Our target is a ParB N-terminal domain-containing protein from the Terrabacteria group.

Here is its sequence: MATYYDIKCLPLVNNVDKEKVEEIKNSILTNGWKGCPILYTDLGLVTGSHRLAALQSIEETEDYNDVLDENIAEDVSDIINDYCEKNDTYWDEIDFSYLRDIFAGTWVEEYKDEIEEW

And here is the starting minibinder: PTPDERELIRLKKLAIKARKKYKGINRIRAMAEWQISKAKMALESGDPKLIQKAINGAKRFMKVVKRKDQ

Modelled complex:
């Protein structure tokens, strides 16, 4: 598990919708962190561009918020590498639109109802 | 600098070179940026564990670059 500060410099992998980022920011400030961690690897962000952008906005505009020091990210490099080996593919060829196939049989499946919304 | 620090400096330079080939929102460019950021943070910290982790990620990234150049 990792905090915002471990991942704050991850480049975003999608263009972000400013309205969606603001909605996520407000939900975090009101309800705390909910749901699946932001997923990343030693090669980059797997998913969570809007949620990372929301955390970046919190750091920029708030004096302090506990969420920045909470464990809200997870390194899934081993899962991705295993997937690539089993499917004879490479990290740069993975279709990250289909996260369900990538994380089948792993702990990420606990969040399967959320994955399609990322 | 230590041998590991010299290796990470070299890998950072290779990641910078690879980044030049890609523009805008692009996963390969994002991969390169991440390696560059991790290398900077690890070298500034001097922490051997962070340096080794950054080396490992940068090496994996260079395999991706090599495959793309084929």
């Amino acid at each position: 598990m990792a905090t915002y500060y471990d991942i704050k410099c991850l480049p975003l992998v999608n263009n972000v919708d400013k309205e969606k980022v603001e909605e996520i920011k407000n939900s975090i400030l009101t309800n705390g962190w909910k749901g699946c961690p932001i997923l990343y690897t030693d090669l980059g962000l797997v998913t969570g561009s809007h949620r990372l952008a929301a955390l970046q906005s919190i750091e920029e505009t708030e004096d302090y918020n506990d969420v920045l020091d909470e464990n809200i990210a997870e390194d899934v490099s081993d899962i991705i590498n295993d997937y690539c080996e089993k499917n004879d593919t490479y990290w740069d060829e993975i279709d990250f639109s289909y996260l369900r196939d990538i994380f089948a049989g792993t702990w990420v499946e606990e969040y399967k109802d959320e994955i399609e919304e990322w | 600098p230590t041998p590991d620090e010299r290796e990470l400096i070299r890998l950072k330079k290779l990641a910078i070179k690879a980044r030049k080939k890609y523009k805008g929102i692009n996963r390969i460019r994002a991969m390169a940026e991440w390696q560059i950021s991790k290398a900077k943070m690890a070298l500034e910290s001097g922490d051997p564990k962070l340096i080794q982790k950054a080396i490992n990620g940068a090496k994996r990234f260079m395999k991706v670059v090599k495959r793309k150049d084929q």

Every structure and every shift in binding you'll hear about is computed, not measured.

The first mutant changes binder Ala30 to Ile and Phe61 to Asn. Ala30, in helix 2, rests on target Pro11, while Phe61, in helix 3, grazes target Leu43. Versus the starting design, our current lead, this is predicted to be a much weaker binder. It has no reliable pose. Crowding at Pro11 or poorer packing within the binder could be responsible.

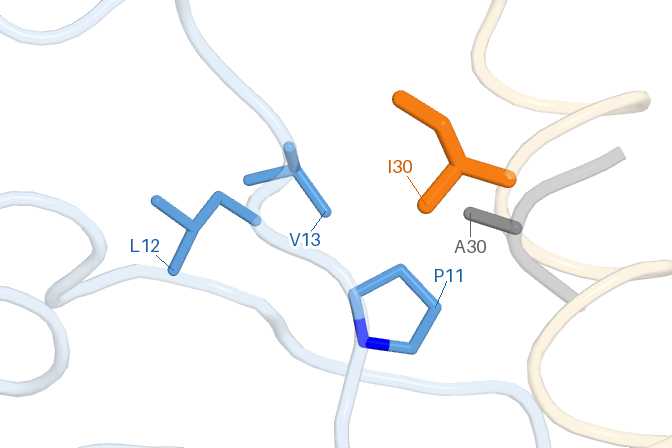
Binder Ala30 to Ile, with the old side chain gray, the new one orange, and target Pro11, Leu12 and Val13 blue. Only one of the repeated predictions is pictured each time, with dashes for its possible hydrogen bonds; a bond that most other predictions lack is treated as absent in the text.

Next come Ser37 to Ala in helix 2 and Val64 to Ala in helix 3. The serine brushes target Cys9, and the valine leans on target Asp92. In the prediction, this looks like a far worse binder than the lead. Its placement is uncertain, and we can't separate the changes.

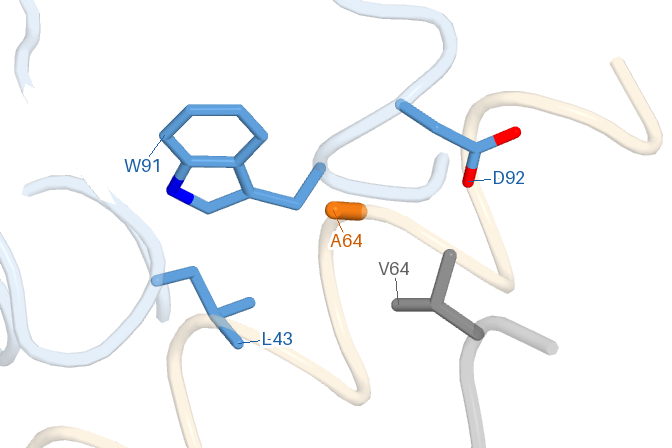
Binder Val64 to Ala, laid onto the earlier pose, near target Leu43, Trp91 and Asp92.

Now take Ile25 to Leu and Trp34 to Val. Ile25, in a loop, skims target Leu12 through Asn15. Trp34, in helix 2, lies against target Cys9, Leu10, Leu43 and Gly44 and hydrogen-bonds to the Thr41 backbone. Together, the changes greatly weaken predicted binding. No trustworthy pose emerges, and the missing tryptophan ring is a natural suspect.

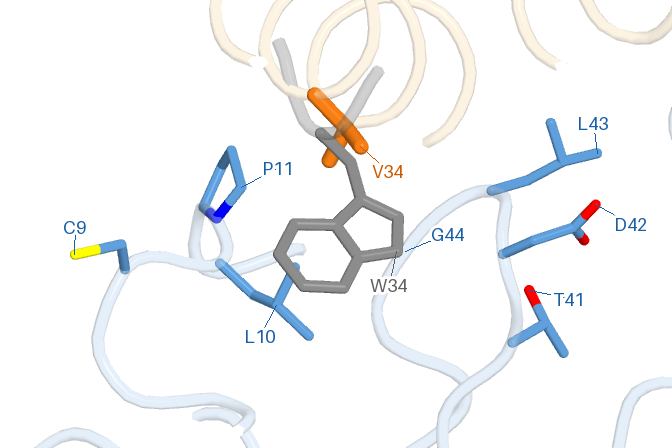
Binder Trp34 to Val, beside target Cys9 to Pro11 and Thr41 to Gly44.

What about Gly57 to Lys? This helix 3 glycine only just reaches target Asp42 and Leu43. The computed verdict is a loss, with no dependable pose. Lysine near aspartate sounds attractive, but there may be too little room for it.

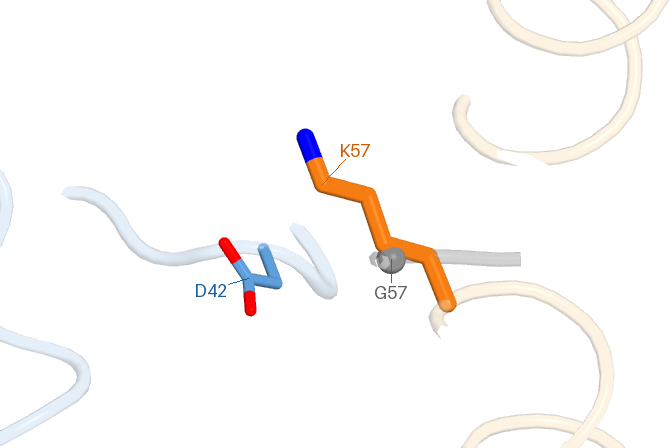
Binder Gly57 to Lys, near target Asp42.

Here is Trp34 to Asn alone, replacing the ring that spans target Leu10 and Leu43. The binder bearing it falls far short of the lead in the prediction. We can't trust its pose, but a small polar amide presumably cannot cover the nonpolar surface that tryptophan does.

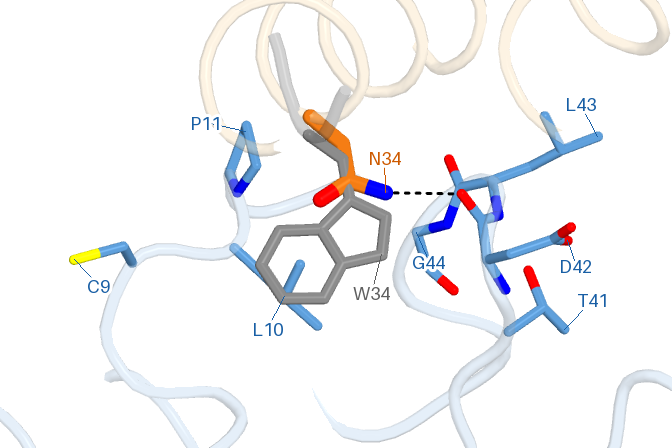
Binder Trp34 to Asn, with target Cys9, Leu10 and Leu43.

This mutant pairs Trp34 to Val with Gln35 to Ile. Next to the tryptophan's patch, Gln35 hydrogen-bonds to the backbone of target Asp42. With these changes, the binder is expected to grip less well. Neither new side chain can hydrogen-bond, though without a credible pose we can't say why the loss is milder than in the earlier Val34 mutant.

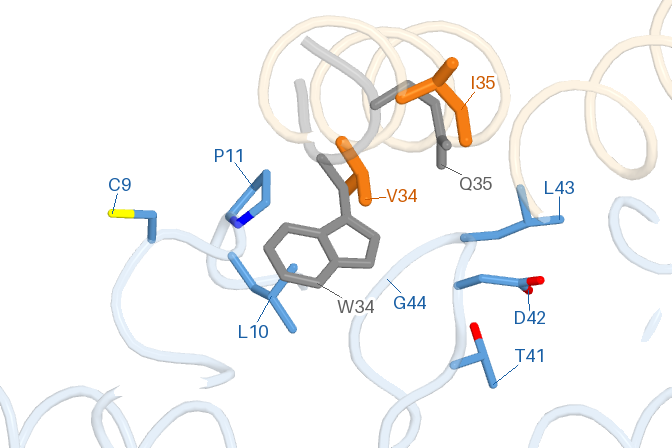
Binder Trp34 to Val and Gln35 to Ile, near target Leu10, Asp42 and Leu43.

Then Gln35 to Met, by itself, replaces that same partner of the target Asp42 backbone. Versus the lead, it is probably the weaker binder, says the prediction. The pose is unresolved, but methionine is similar in length, which suggests that glutamine's amide matters.

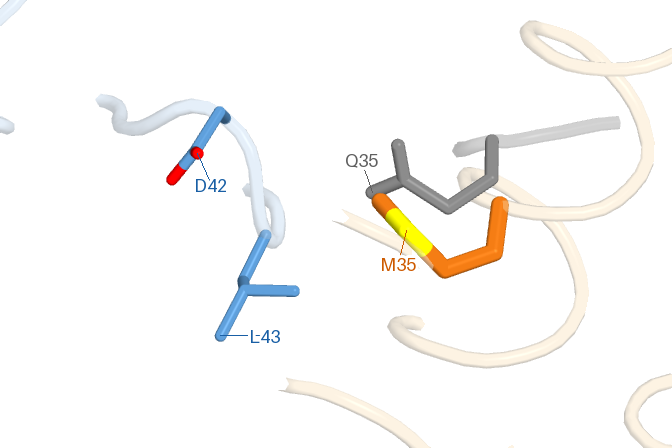
Binder Gln35 to Met, beside target Asp42 and Leu43.

Trp34 to Asn returns with Val64 to Lys, altering the ring on target Leu10 and Leu43 and the valine on target Asp92. As modelled, this looks like a much worse binder, with no settled position. Any attraction between lysine and Asp92 apparently cannot make up for the tryptophan.

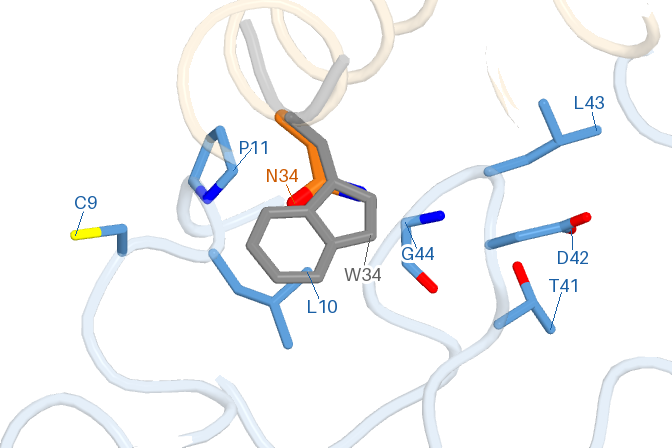
Binder Trp34 to Asn, overlaid on the earlier pose, near target Cys9, Leu10 and Leu43.

Earlier in helix 2, we have Arg27 to Tyr and Met31 to Leu. Arg27 touches target Val13 and Phe96 and hydrogen-bonds to the Leu45 backbone; Met31 meets target Leu43, Trp91 and Asp92. The pair sharply weakens predicted binding. New contacts are uncertain, but both replacements are less flexible and may fit poorly.

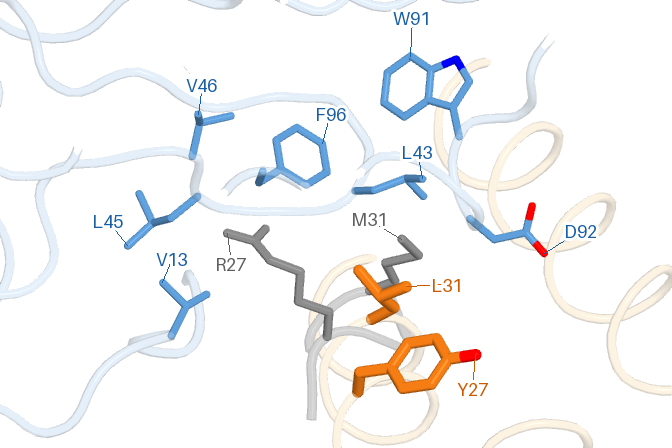
Binder Arg27 to Tyr and Met31 to Leu, among target Val13, Leu43, Leu45 and Phe96.

Now consider Met31 to Phe with Arg67 to Leu. Met31 sits on target Leu43, Trp91 and Asp92, while Arg67, in helix 3, touches target Tyr90 and forms salt bridges with Asp92 and Glu93. The computed verdict is neutral, so the lead stays. Phe31 contacts target Leu43, Gly44 and Phe96, and Leu67 rests on target Asp92. Binder Arg27 gains a salt bridge to target Glu117, while binder Lys68 loses its bridge to Asp92. Gains and losses may simply cancel.

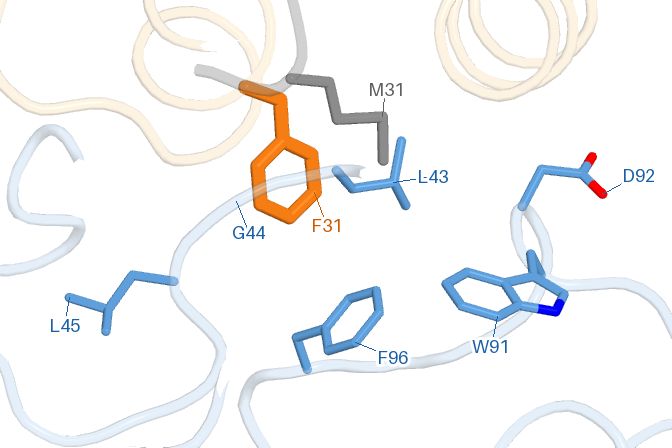
Binder Met31 to Phe, with target Leu43, Gly44 and Phe96.

Next, Ile25 to Asn and Trp34 to Ile change the loop's light touch near target Val13 and the ring against target Leu10 and Leu43. The binder bearing them is predicted to underperform the lead. There is no firm pose, but it seems that being hydrophobic isn't enough at position 34.

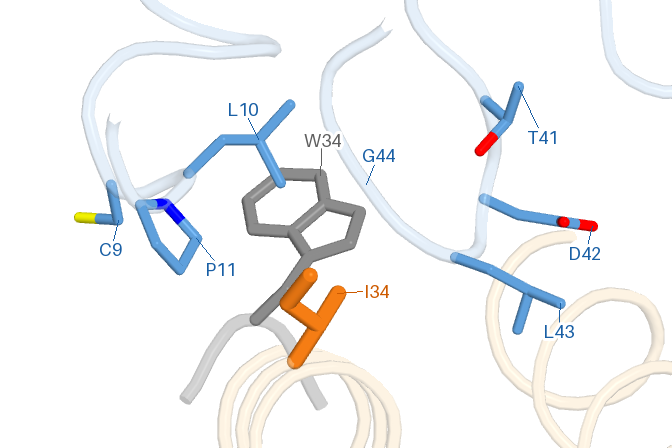
Binder Trp34 to Ile, beside target Cys9, Leu10 and Leu43.

Ser37 to Ile changes the serine that brushes target Cys9. With it, the binder is predicted to grip far better, and this becomes the current lead. Ile37 settles against target Pro11. Binder Ile25 gains packing on target Val13 and Asn15, and binder Met31 on target Phe96, although hydrogen bonds to target Thr41 and Asn81 disappear. Covering proline's nonpolar ring probably outweighs those losses.

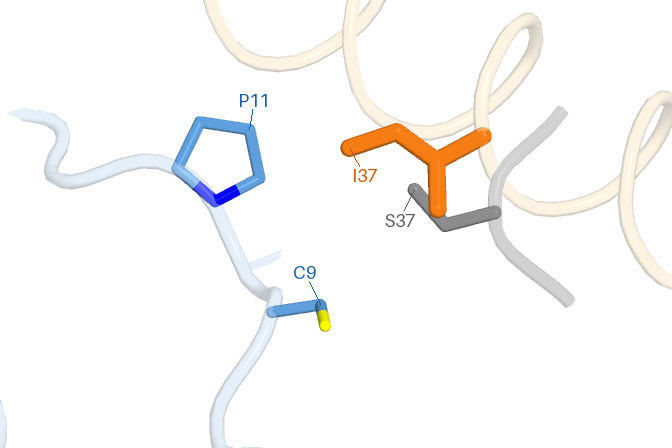
Binder Ser37 to Ile, near target Cys9 and Pro11.

On that background come Arg27 to Trp and Gln35 to Arg. Both old residues hydrogen-bond to target backbone, Arg27 at Leu45 and Val46, and Gln35 at Asp42. Versus the lead, this is expected to be much the weaker binder. It can't be placed reliably; losing those bonds is a plausible cause.

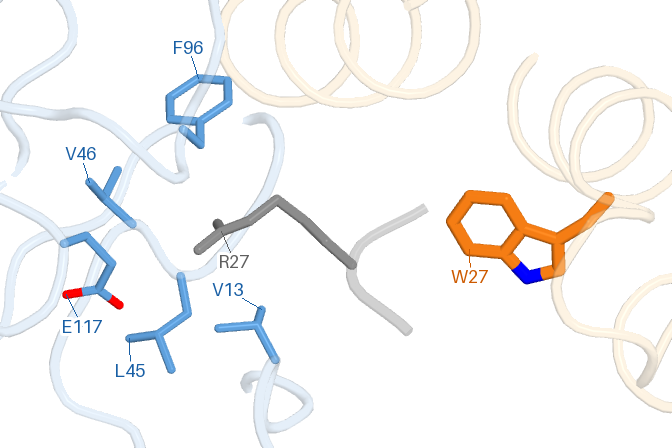
Binder Arg27 to Trp, laid onto the earlier pose, near target Val13, Leu45, Val46 and Phe96.

In helix 3, we have Gly57 to Leu and Arg67 to His. The glycine grazes target Asp42 and Leu43, and the arginine pairs with target Asp92 and Glu93. The modelled mutant looks like a far worse binder. Leu57 presses on target Asp42, while His67 touches target Tyr90 and Glu93 and hydrogen-bonds to Asp92. Binder Trp34 gains a bond to the Asp42 backbone as binder Gln35 loses its own, so bulk at 57 may disturb this region.

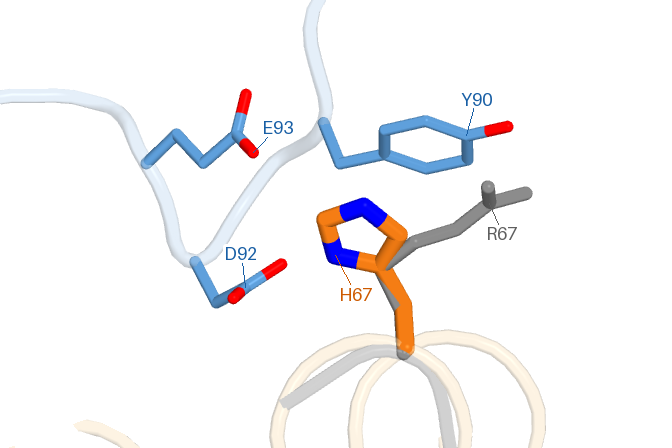
Binder Arg67 to His, with the old binder laid onto the new pose, near target Tyr90, Asp92 and Glu93.

How about Glu33 to Trp with Arg67 to Lys? Glu33, in helix 2, rests on target Pro11, and Arg67 bridges to target Asp92 and Glu93. The computed verdict is a large loss. Yet Trp33 still meets the proline, and Lys67 still touches Asp92 and bridges to Glu93. These contacts don't explain so large a drop.

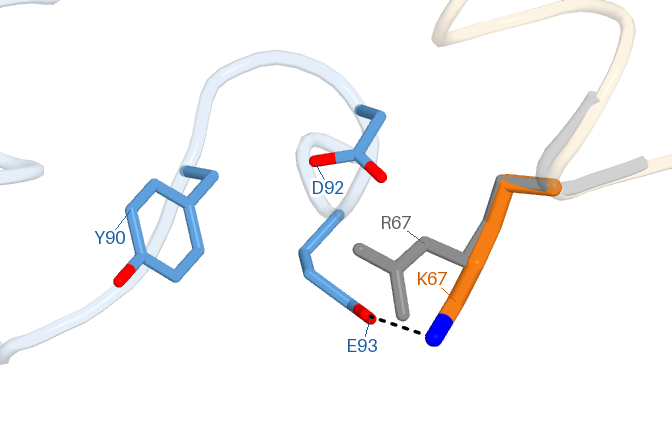
Binder Arg67 to Lys, beside target Tyr90, Asp92 and Glu93.

Glu33 to Asn comes with Lys38 to Arg, also in helix 2. Glu33 touches target Pro11, and Lys38 hydrogen-bonds to the target Asp42 backbone. The binder bearing both is predicted to trail the lead badly, with no convincing pose. Both mutants lacking Glu33 fare poorly, though neither isolates it.

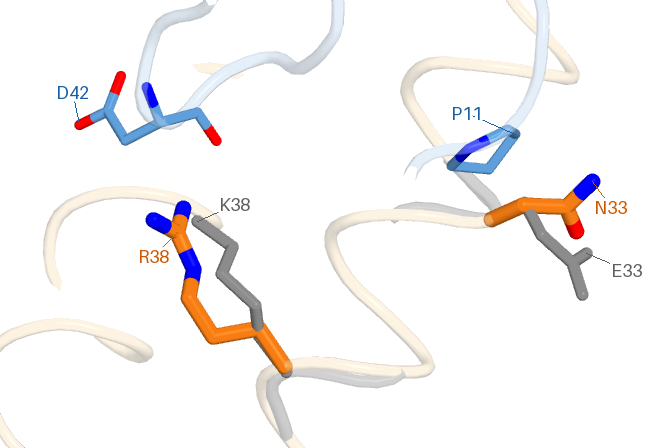
Binder Lys38 to Arg and Glu33 to Asn, overlaid on the earlier pose, with target Pro11 and Asp42.

Now take Ile25 to Asp and Arg67 to Val. Ile25 lies along target Val13, Asn14 and Asn15, and Arg67 pairs with target Asp92 and Glu93. With these changes, the binder is expected to grip better, and both carry forward. Asp25 has no lasting target contact, Val67 rests on target Asp92, and binder Arg29 gains a hydrogen bond to the target Leu12 backbone. We can't credit either change alone, but the salt bridges at 67 appear dispensable.

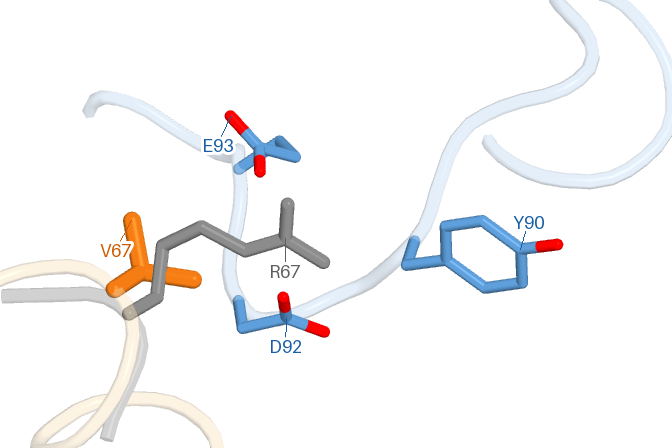
Binder Arg67 to Val, near target Tyr90, Asp92 and Glu93.

Asn26 to Leu changes a helix 2 residue that just skims target Val13. Versus the lead, it is predicted to bind about equally well, and it isn't kept. Leu26 meets target Asn14 and binder Ala30 gains contact with target Pro11, perhaps offsetting the loss of binder Arg29's hydrogen bond.

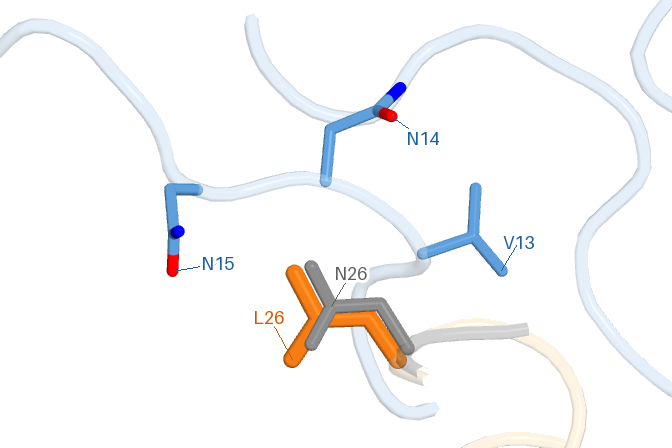
Binder Asn26 to Leu, beside target Val13, Asn14 and Asn15.

Then Gly24 to Asn joins Asn26 to Leu. The loop glycine has no persistent target contact, and Asn26 skims target Val13. In the prediction, this looks like a better binder, and it takes the lead. Again Leu26 meets target Asn14 and binder Arg29 loses its bond, while Asn24 makes no stable contact. Comparison with the previous mutant points to Asn24, perhaps through loop shape, but the contacts don't explain it.

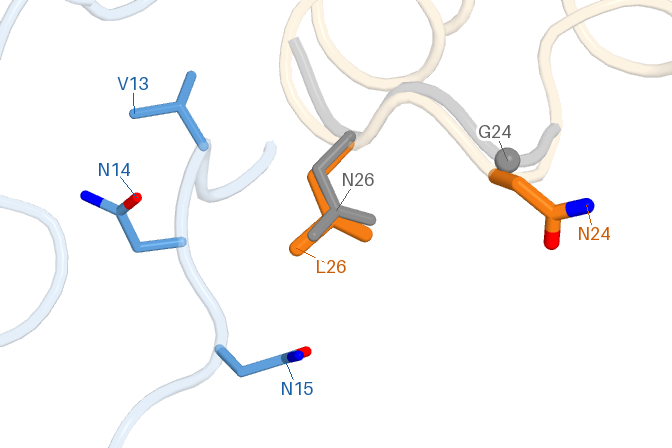
Binder Asn26 to Leu and Gly24 to Asn, with target Val13, Asn14 and Asn15.

That is our best design overall, carrying Gly24 to Asn, Ile25 to Asp, Asn26 to Leu, Ser37 to Ile and Arg67 to Val. Its interface is modelled with confidence, and it is predicted to bind far better than the start.

Here is its sequence: PTPDERELIRLKKLAIKARKKYKNDLRIRAMAEWQIIKAKMALESGDPKLIQKAINGAKRFMKVVKVKDQ

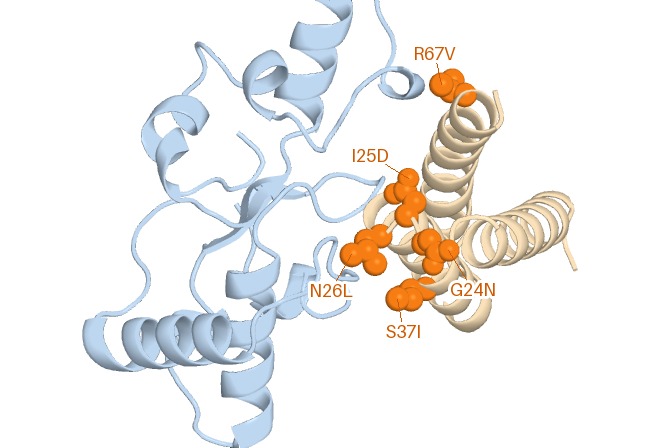
The final complex, with the target pale blue, the binder pale orange, and side chains that differ from the start as orange spheres.

So what does this target want? The predictions favor an interface carried by binder helix 2, with a broad aromatic Trp34 across target Cys9, Leu10, Pro11 and Gly44, and a nonpolar Ile37 on Pro11. Around them, they favor hydrogen-bond donors reaching target backbone: Gln35 and, less certainly, Lys38 at target Asp42, and Arg27 at target Leu45 and Val46. Binder position 31 suits a hydrophobic side chain against target Leu43 and Phe96.

In helix 3, the favored design pairs Arg60 with target Asp42 and sets Val64 and Val67 against target Asp92, while its loop carries polar residues at 24 and 25. The predictions argue against shrinking binder Trp34, removing the amide at 35 or adding bulk at 57. More tentatively, since the evidence comes from paired changes, they favor leaving binder Arg27, Ala30, Glu33 and Val64 as they are.